Nanobody design against an archaeal putative snRNP Sm-like protein

The target is a putative snRNP Sm-like protein from Archaea: MSSEIHKILDVCVNKKILIKLRNQTIIRGNLQTFDQHMNLVLTKAEDITEEKPKNLDRIILRGDNILIISLPEK

The starting nanobody, numbered sequentially along its chain, is: QLQLVESGGGLVQAGGSLRLSCTASGFLDVIGWFRQGPGKEREFVASILESLGVTYYADSVKGRFTISRDNAKNTLYLQMNSLKSEDTAVYYCATGDPVIDLQRGELIMDYWGKGTRVTVSS

However plausible they look, the structures and binding effects described here are computed predictions, not measurements.

Basically, G105D on the binder pushes predicted binding far below that of the starting design, which serves as the template. G105 only grazes target M1, S2 and I5, and the variant has no reliable pose. Glycine probably allows a tight approach or loop shape that a charged side chain disturbs.

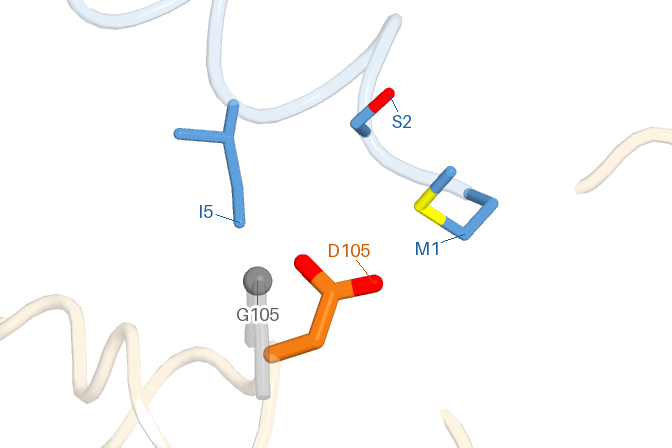
G105D near target M1, S2 and I5, with the old side chain gray, the new one orange and target residues blue. Dashes in these pictures mark polar contacts in a single prediction; only those that persist from model to model count as bonds in the text.

Predicted binding with P98V+E106L worsens greatly. In the template, P98 rests against target L71 and shares a backbone hydrogen bond with it, while E106 lies against target M1. The variant cannot be placed with confidence, and the loss of the rigid proline cannot be separated from the loss of the charge.

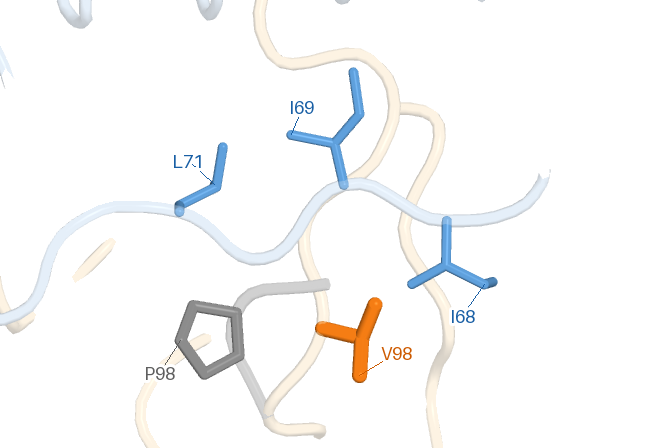
P98V laid onto the template's pose, with target I68, I69 and L71.

It would seem that P98F+Q103R leaves modelled affinity for the target much lower. A large aromatic replaces the proline at target L71, and a long cation replaces the glutamine touching hydrophobic target L67. Either could be a poor fit, but there is no dependable pose to tell which.

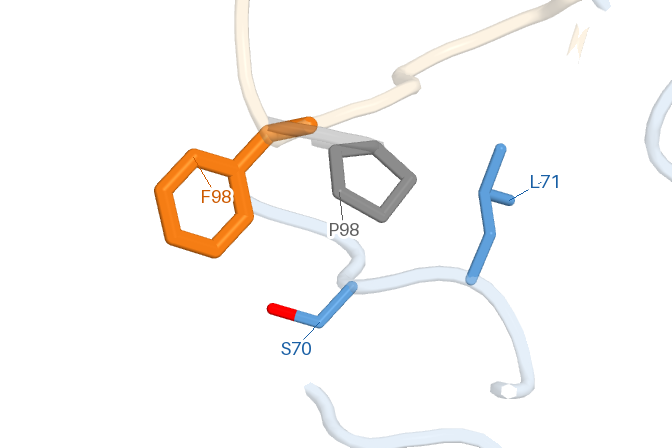
P98F laid onto the template's pose, with target S70 and L71.

With I100V on the binder, computed affinity decreases relative to the template. I100 contacts target I5 and L71, and its backbone hydrogen-bonds to that of target I69. Valine is one carbon smaller and may underfill this hydrophobic site, though its placement is uncertain.

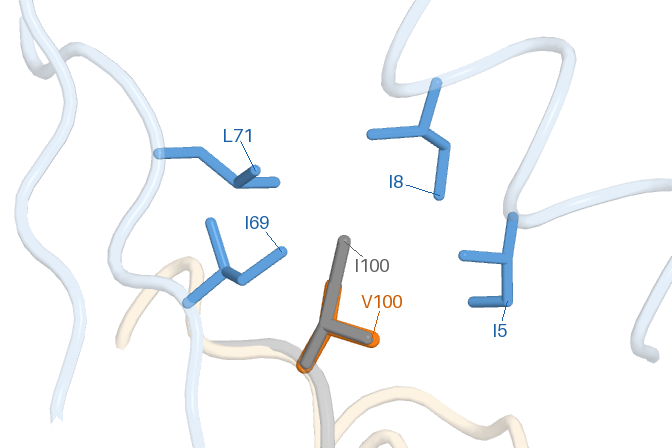
I100V with target I5, I8, I69 and L71.

Basically, I100F+Q103L pushes expected binding steeply downward. Phenylalanine may be too bulky for the space I100 occupies by target I5 and L71, while leucine removes a polar amide beside target L67. No trustworthy pose emerges, and neither mutation can be blamed alone.

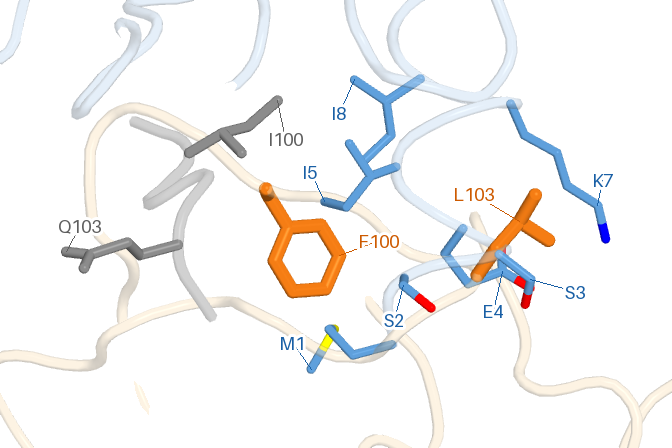
I100F+Q103L laid onto the template's pose, with target M1, S2, S3, E4, I5, K7 and I8.

Modelled binding with E106I worsens sharply. E106 leans on target M1, yet a more hydrophobic side chain beside that methionine gives no settled complex. The contact does not explain this; perhaps β-branched isoleucine suits the loop less well than flexible, polar glutamate.

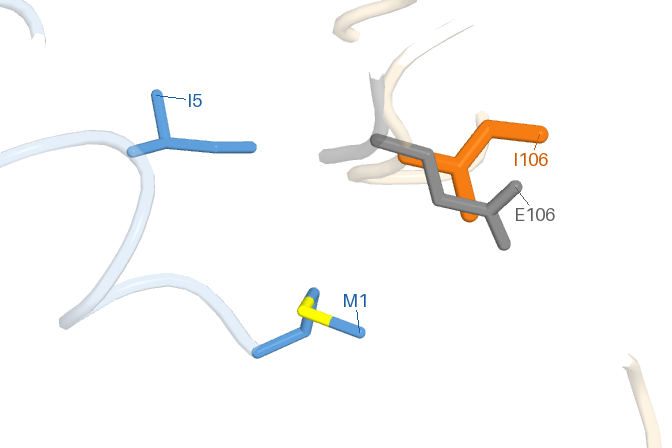
E106I with target M1 and I5.

It would seem that P98I leaves predicted affinity far lower. Isoleucine could in principle keep both the hydrophobic contact and the backbone hydrogen bond with target L71, but the variant finds no convincing pose. This suggests that proline's ring helps by holding the loop in shape.

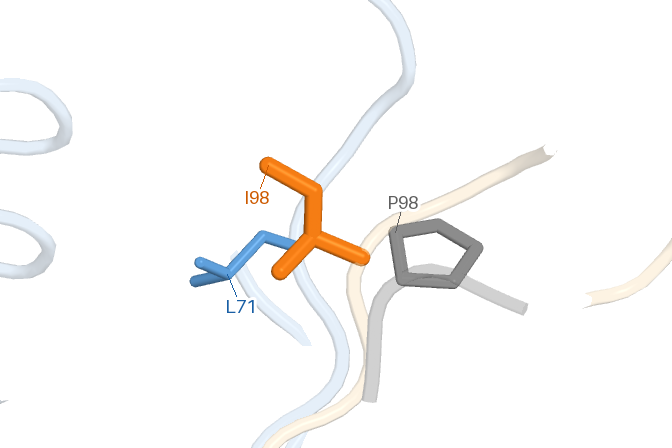
P98I with target L71.

With D101T on the binder, expected affinity falls far below the template's. D101 only brushes target L67 and I68, and the variant's pose is unresolved, so direct contacts do not account for the drop. The aspartate may instead support the loop between I100 and L102, which both hydrogen-bond to the target's backbone.

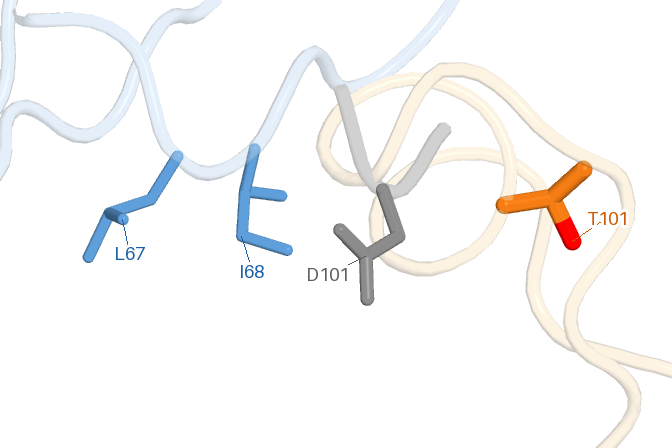
D101T laid onto the template's pose, with target L67 and I68.

Basically, I100Y drives computed binding strongly downward. An aliphatic side chain against target I5 and L71 gives way to a large ring with a polar hydroxyl, and the complex is no longer reliably placed. Taken with I100V, this points to a site that prefers a hydrophobic residue of medium size.

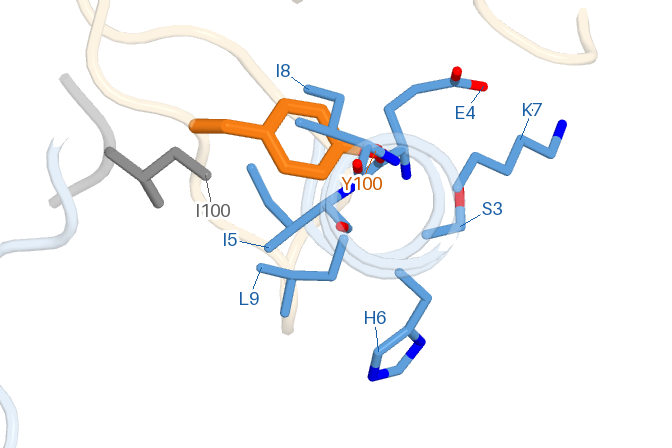
I100Y laid onto the template's pose, with target S3, E4, I5, H6, K7, I8 and L9.

Predicted binding with G105T worsens. The loss is smaller than with aspartate, but the pose is again doubtful. Since threonine is neutral, charge is unlikely to be the whole problem near target M1, S2 and I5, and simply adding a side chain may be costly.

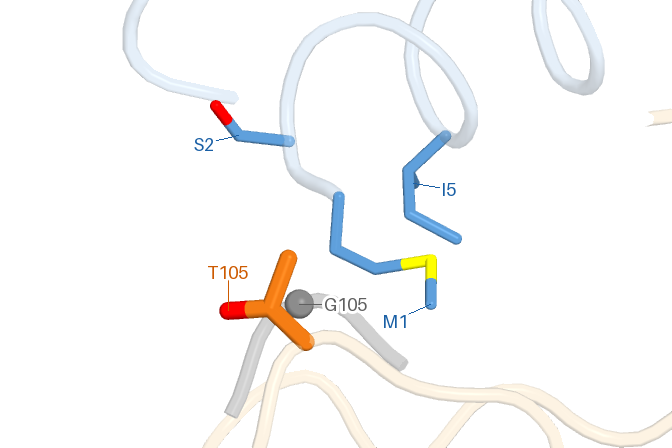
G105T with target M1, S2 and I5.

It would seem that S51D leaves modelled affinity much lower. S51 hydrogen-bonds to the backbone of target P72 and touches target E73. Aspartate lacks the hydroxyl donor and would bring a negative charge up to that glutamate, a reasonable explanation although no firm pose confirms it.

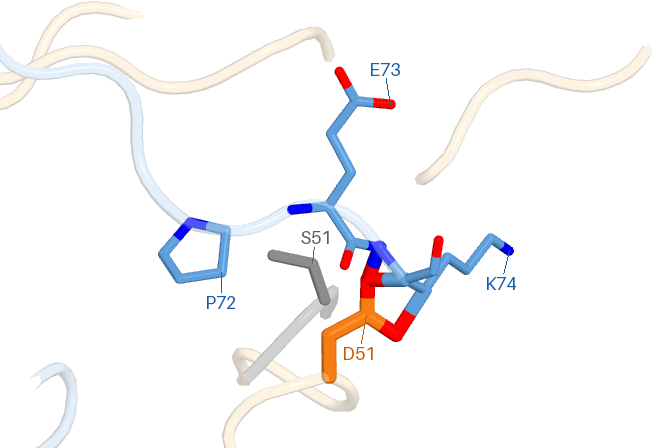
S51D with target P72, E73 and K74.

With P98M on the binder, computed affinity decreases relative to the template. The contacts of P98 with target L71 give way to an uncertain arrangement. Flexible methionine costs less than branched isoleucine, perhaps because it fits more easily, but neither restrains the backbone as proline does.

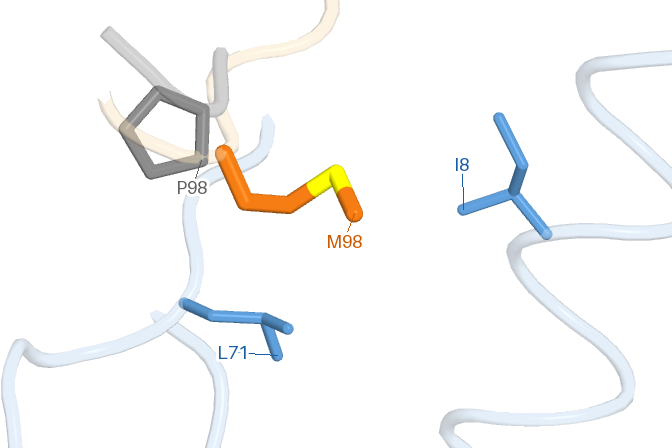
P98M with target I8 and L71.

Basically, S51H pushes predicted binding downward. Histidine avoids putting an acid beside target E73, which may be why it does less harm than aspartate. Its position is unclear, but the ring is probably too large to reproduce serine's hydrogen bond to target P72. The starting design is still the template.

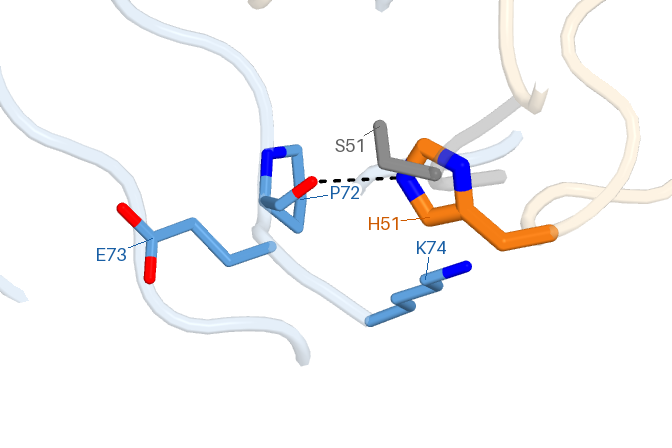
S51H with target P72, E73 and K74.

Modelled binding with L102V improves, and this variant becomes the template. Valine keeps leucine's contacts with target M38, I66 and I69 and its backbone hydrogen bond with target L67, and now also nestles against L67. Elsewhere, binder L52 trades target P72 for K15, and binder F44 loses touch with target M1. Valine favors an extended backbone, so it may suit pairing with the target's strand while still covering the hydrophobic patch.

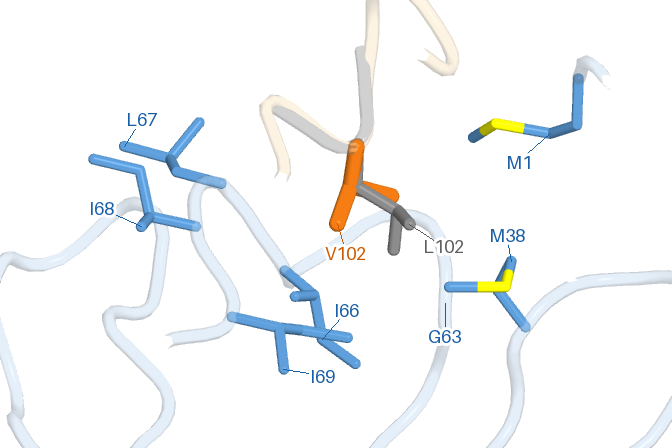
L102V with target M1, M38, G63, I66, L67, I68 and I69.

It would seem that Y56F+I100L leaves predicted affinity higher, and both mutations join L102V in the template. Without the hydroxyl, F56 still lies against target K7 and I8 and also reaches V11. L100 keeps the contact with target I5 and the backbone bond to I69, while its packing moves from target L71 to I8 and I69. Binder L52 also regains target P72. Both mutations plausibly fit the hydrophobic face of the target's helix better, but neither is tested alone.

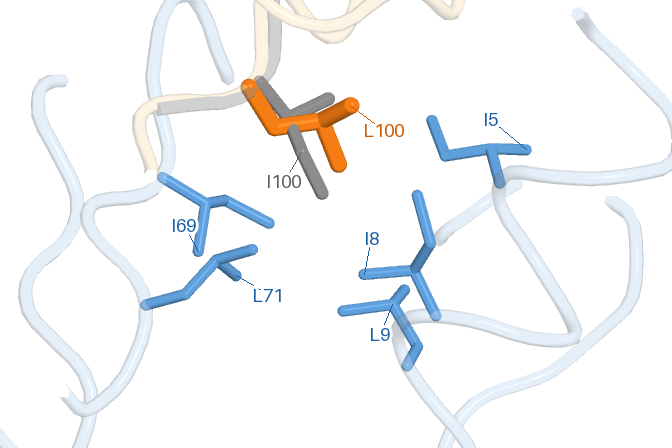
I100L with target I5, I8, L9, I69 and L71.

With F56Y+P98F on the binder, expected affinity drops far below the template's. F98 contacts target I8, C12, S70 and L71, but loses proline's backbone hydrogen bond to L71 and its contact with E73. Y56 leaves target K7, I8 and V11 and only skims E4, while binder S51 and L52 lose their packing against target P72 to K74. Since tyrosine sits against the helix in earlier templates, the likelier cause is F98 prying the interface apart, though this pair does not isolate it.

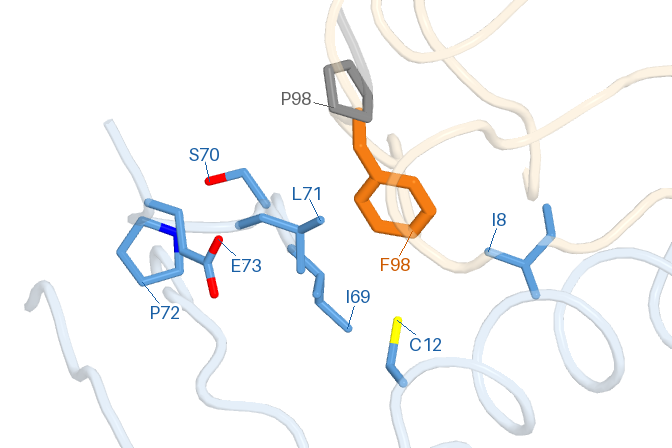
P98F with target I8, C12, I69, S70, L71, P72 and E73.

Basically, G105W sends computed binding far downward. The largest side chain replaces a glycine in glancing contact with target M1, S2 and I5, and no credible pose results. Acidic, small polar and aromatic replacements all lose, which suggests a need for glycine's small size or backbone freedom.

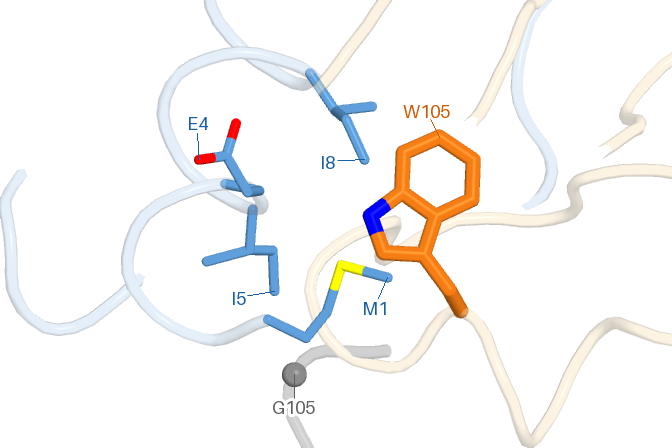
G105W laid onto the template's pose, with target M1, E4, I5 and I8.

Predicted binding with L49F improves, and the mutation is kept. L49 hardly reaches target I8 and L71, whereas F49 sits against I8, probably filling a gap beside the helix. Binder D29 also comes close to the like-charged target E73, but any repulsion appears to be outweighed.

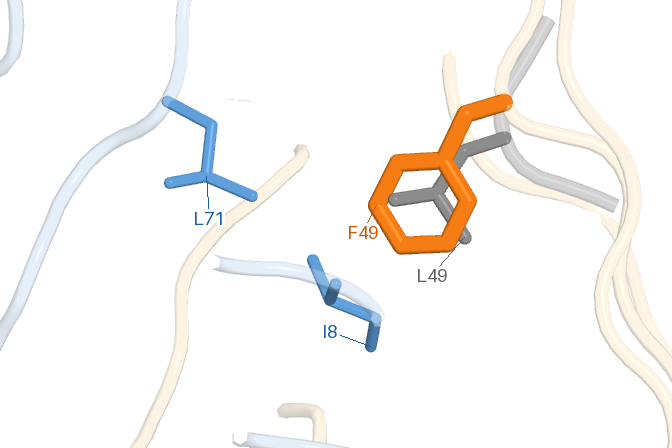
L49F with target I8 and L71.

The best design overall is L49F+Y56F+I100L+L102V, which is predicted to bind far better than the starting nanobody and has a confidently modelled interface: QLQLVESGGGLVQAGGSLRLSCTASGFLDVIGWFRQGPGKEREFVASIFESLGVTFYADSVKGRFTISRDNAKNTLYLQMNSLKSEDTAVYYCATGDPVLDVQRGELIMDYWGKGTRVTVSS

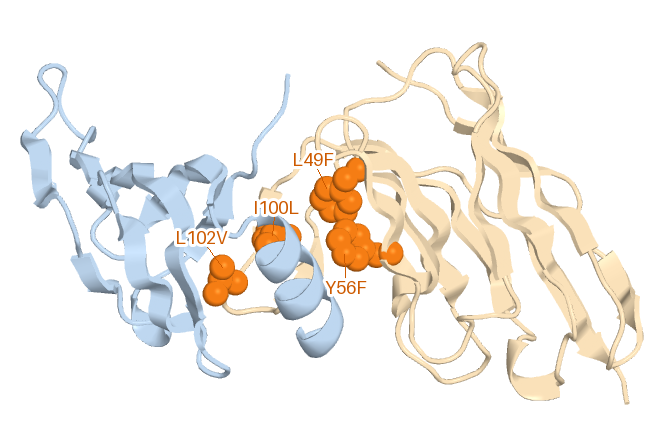
The whole final complex, with the target pale blue, the binder pale orange and the side chains that differ from the start as orange spheres.

The predictions favor a binder whose long loop runs along the target's strand, with backbone hydrogen bonds from binder positions 98, 100 and 102 to target L71, I69 and L67. The preferred side chains are proline at 98, a medium aliphatic such as leucine or isoleucine at 100, and compact valine at 102. Around target I8 they favor hydrophobic cover from binder F49, F56, L100 and L107, although the gains at 56 and 100 are seen only together. At the edges of the final interface, small polar binder S51 hydrogen-bonds to the target's tail at K74, and binder Q103 to target R22 and the backbone of G63 and I66.

On the binder, the predictions argue against replacing P98 or G105, shrinking position 100 or making it aromatic, putting an acid or a bulky ring at 51, and exchanging D101 or E106 for the β-branched residues tried. They reward modest changes in hydrophobic shape that leave the backbone pairing intact.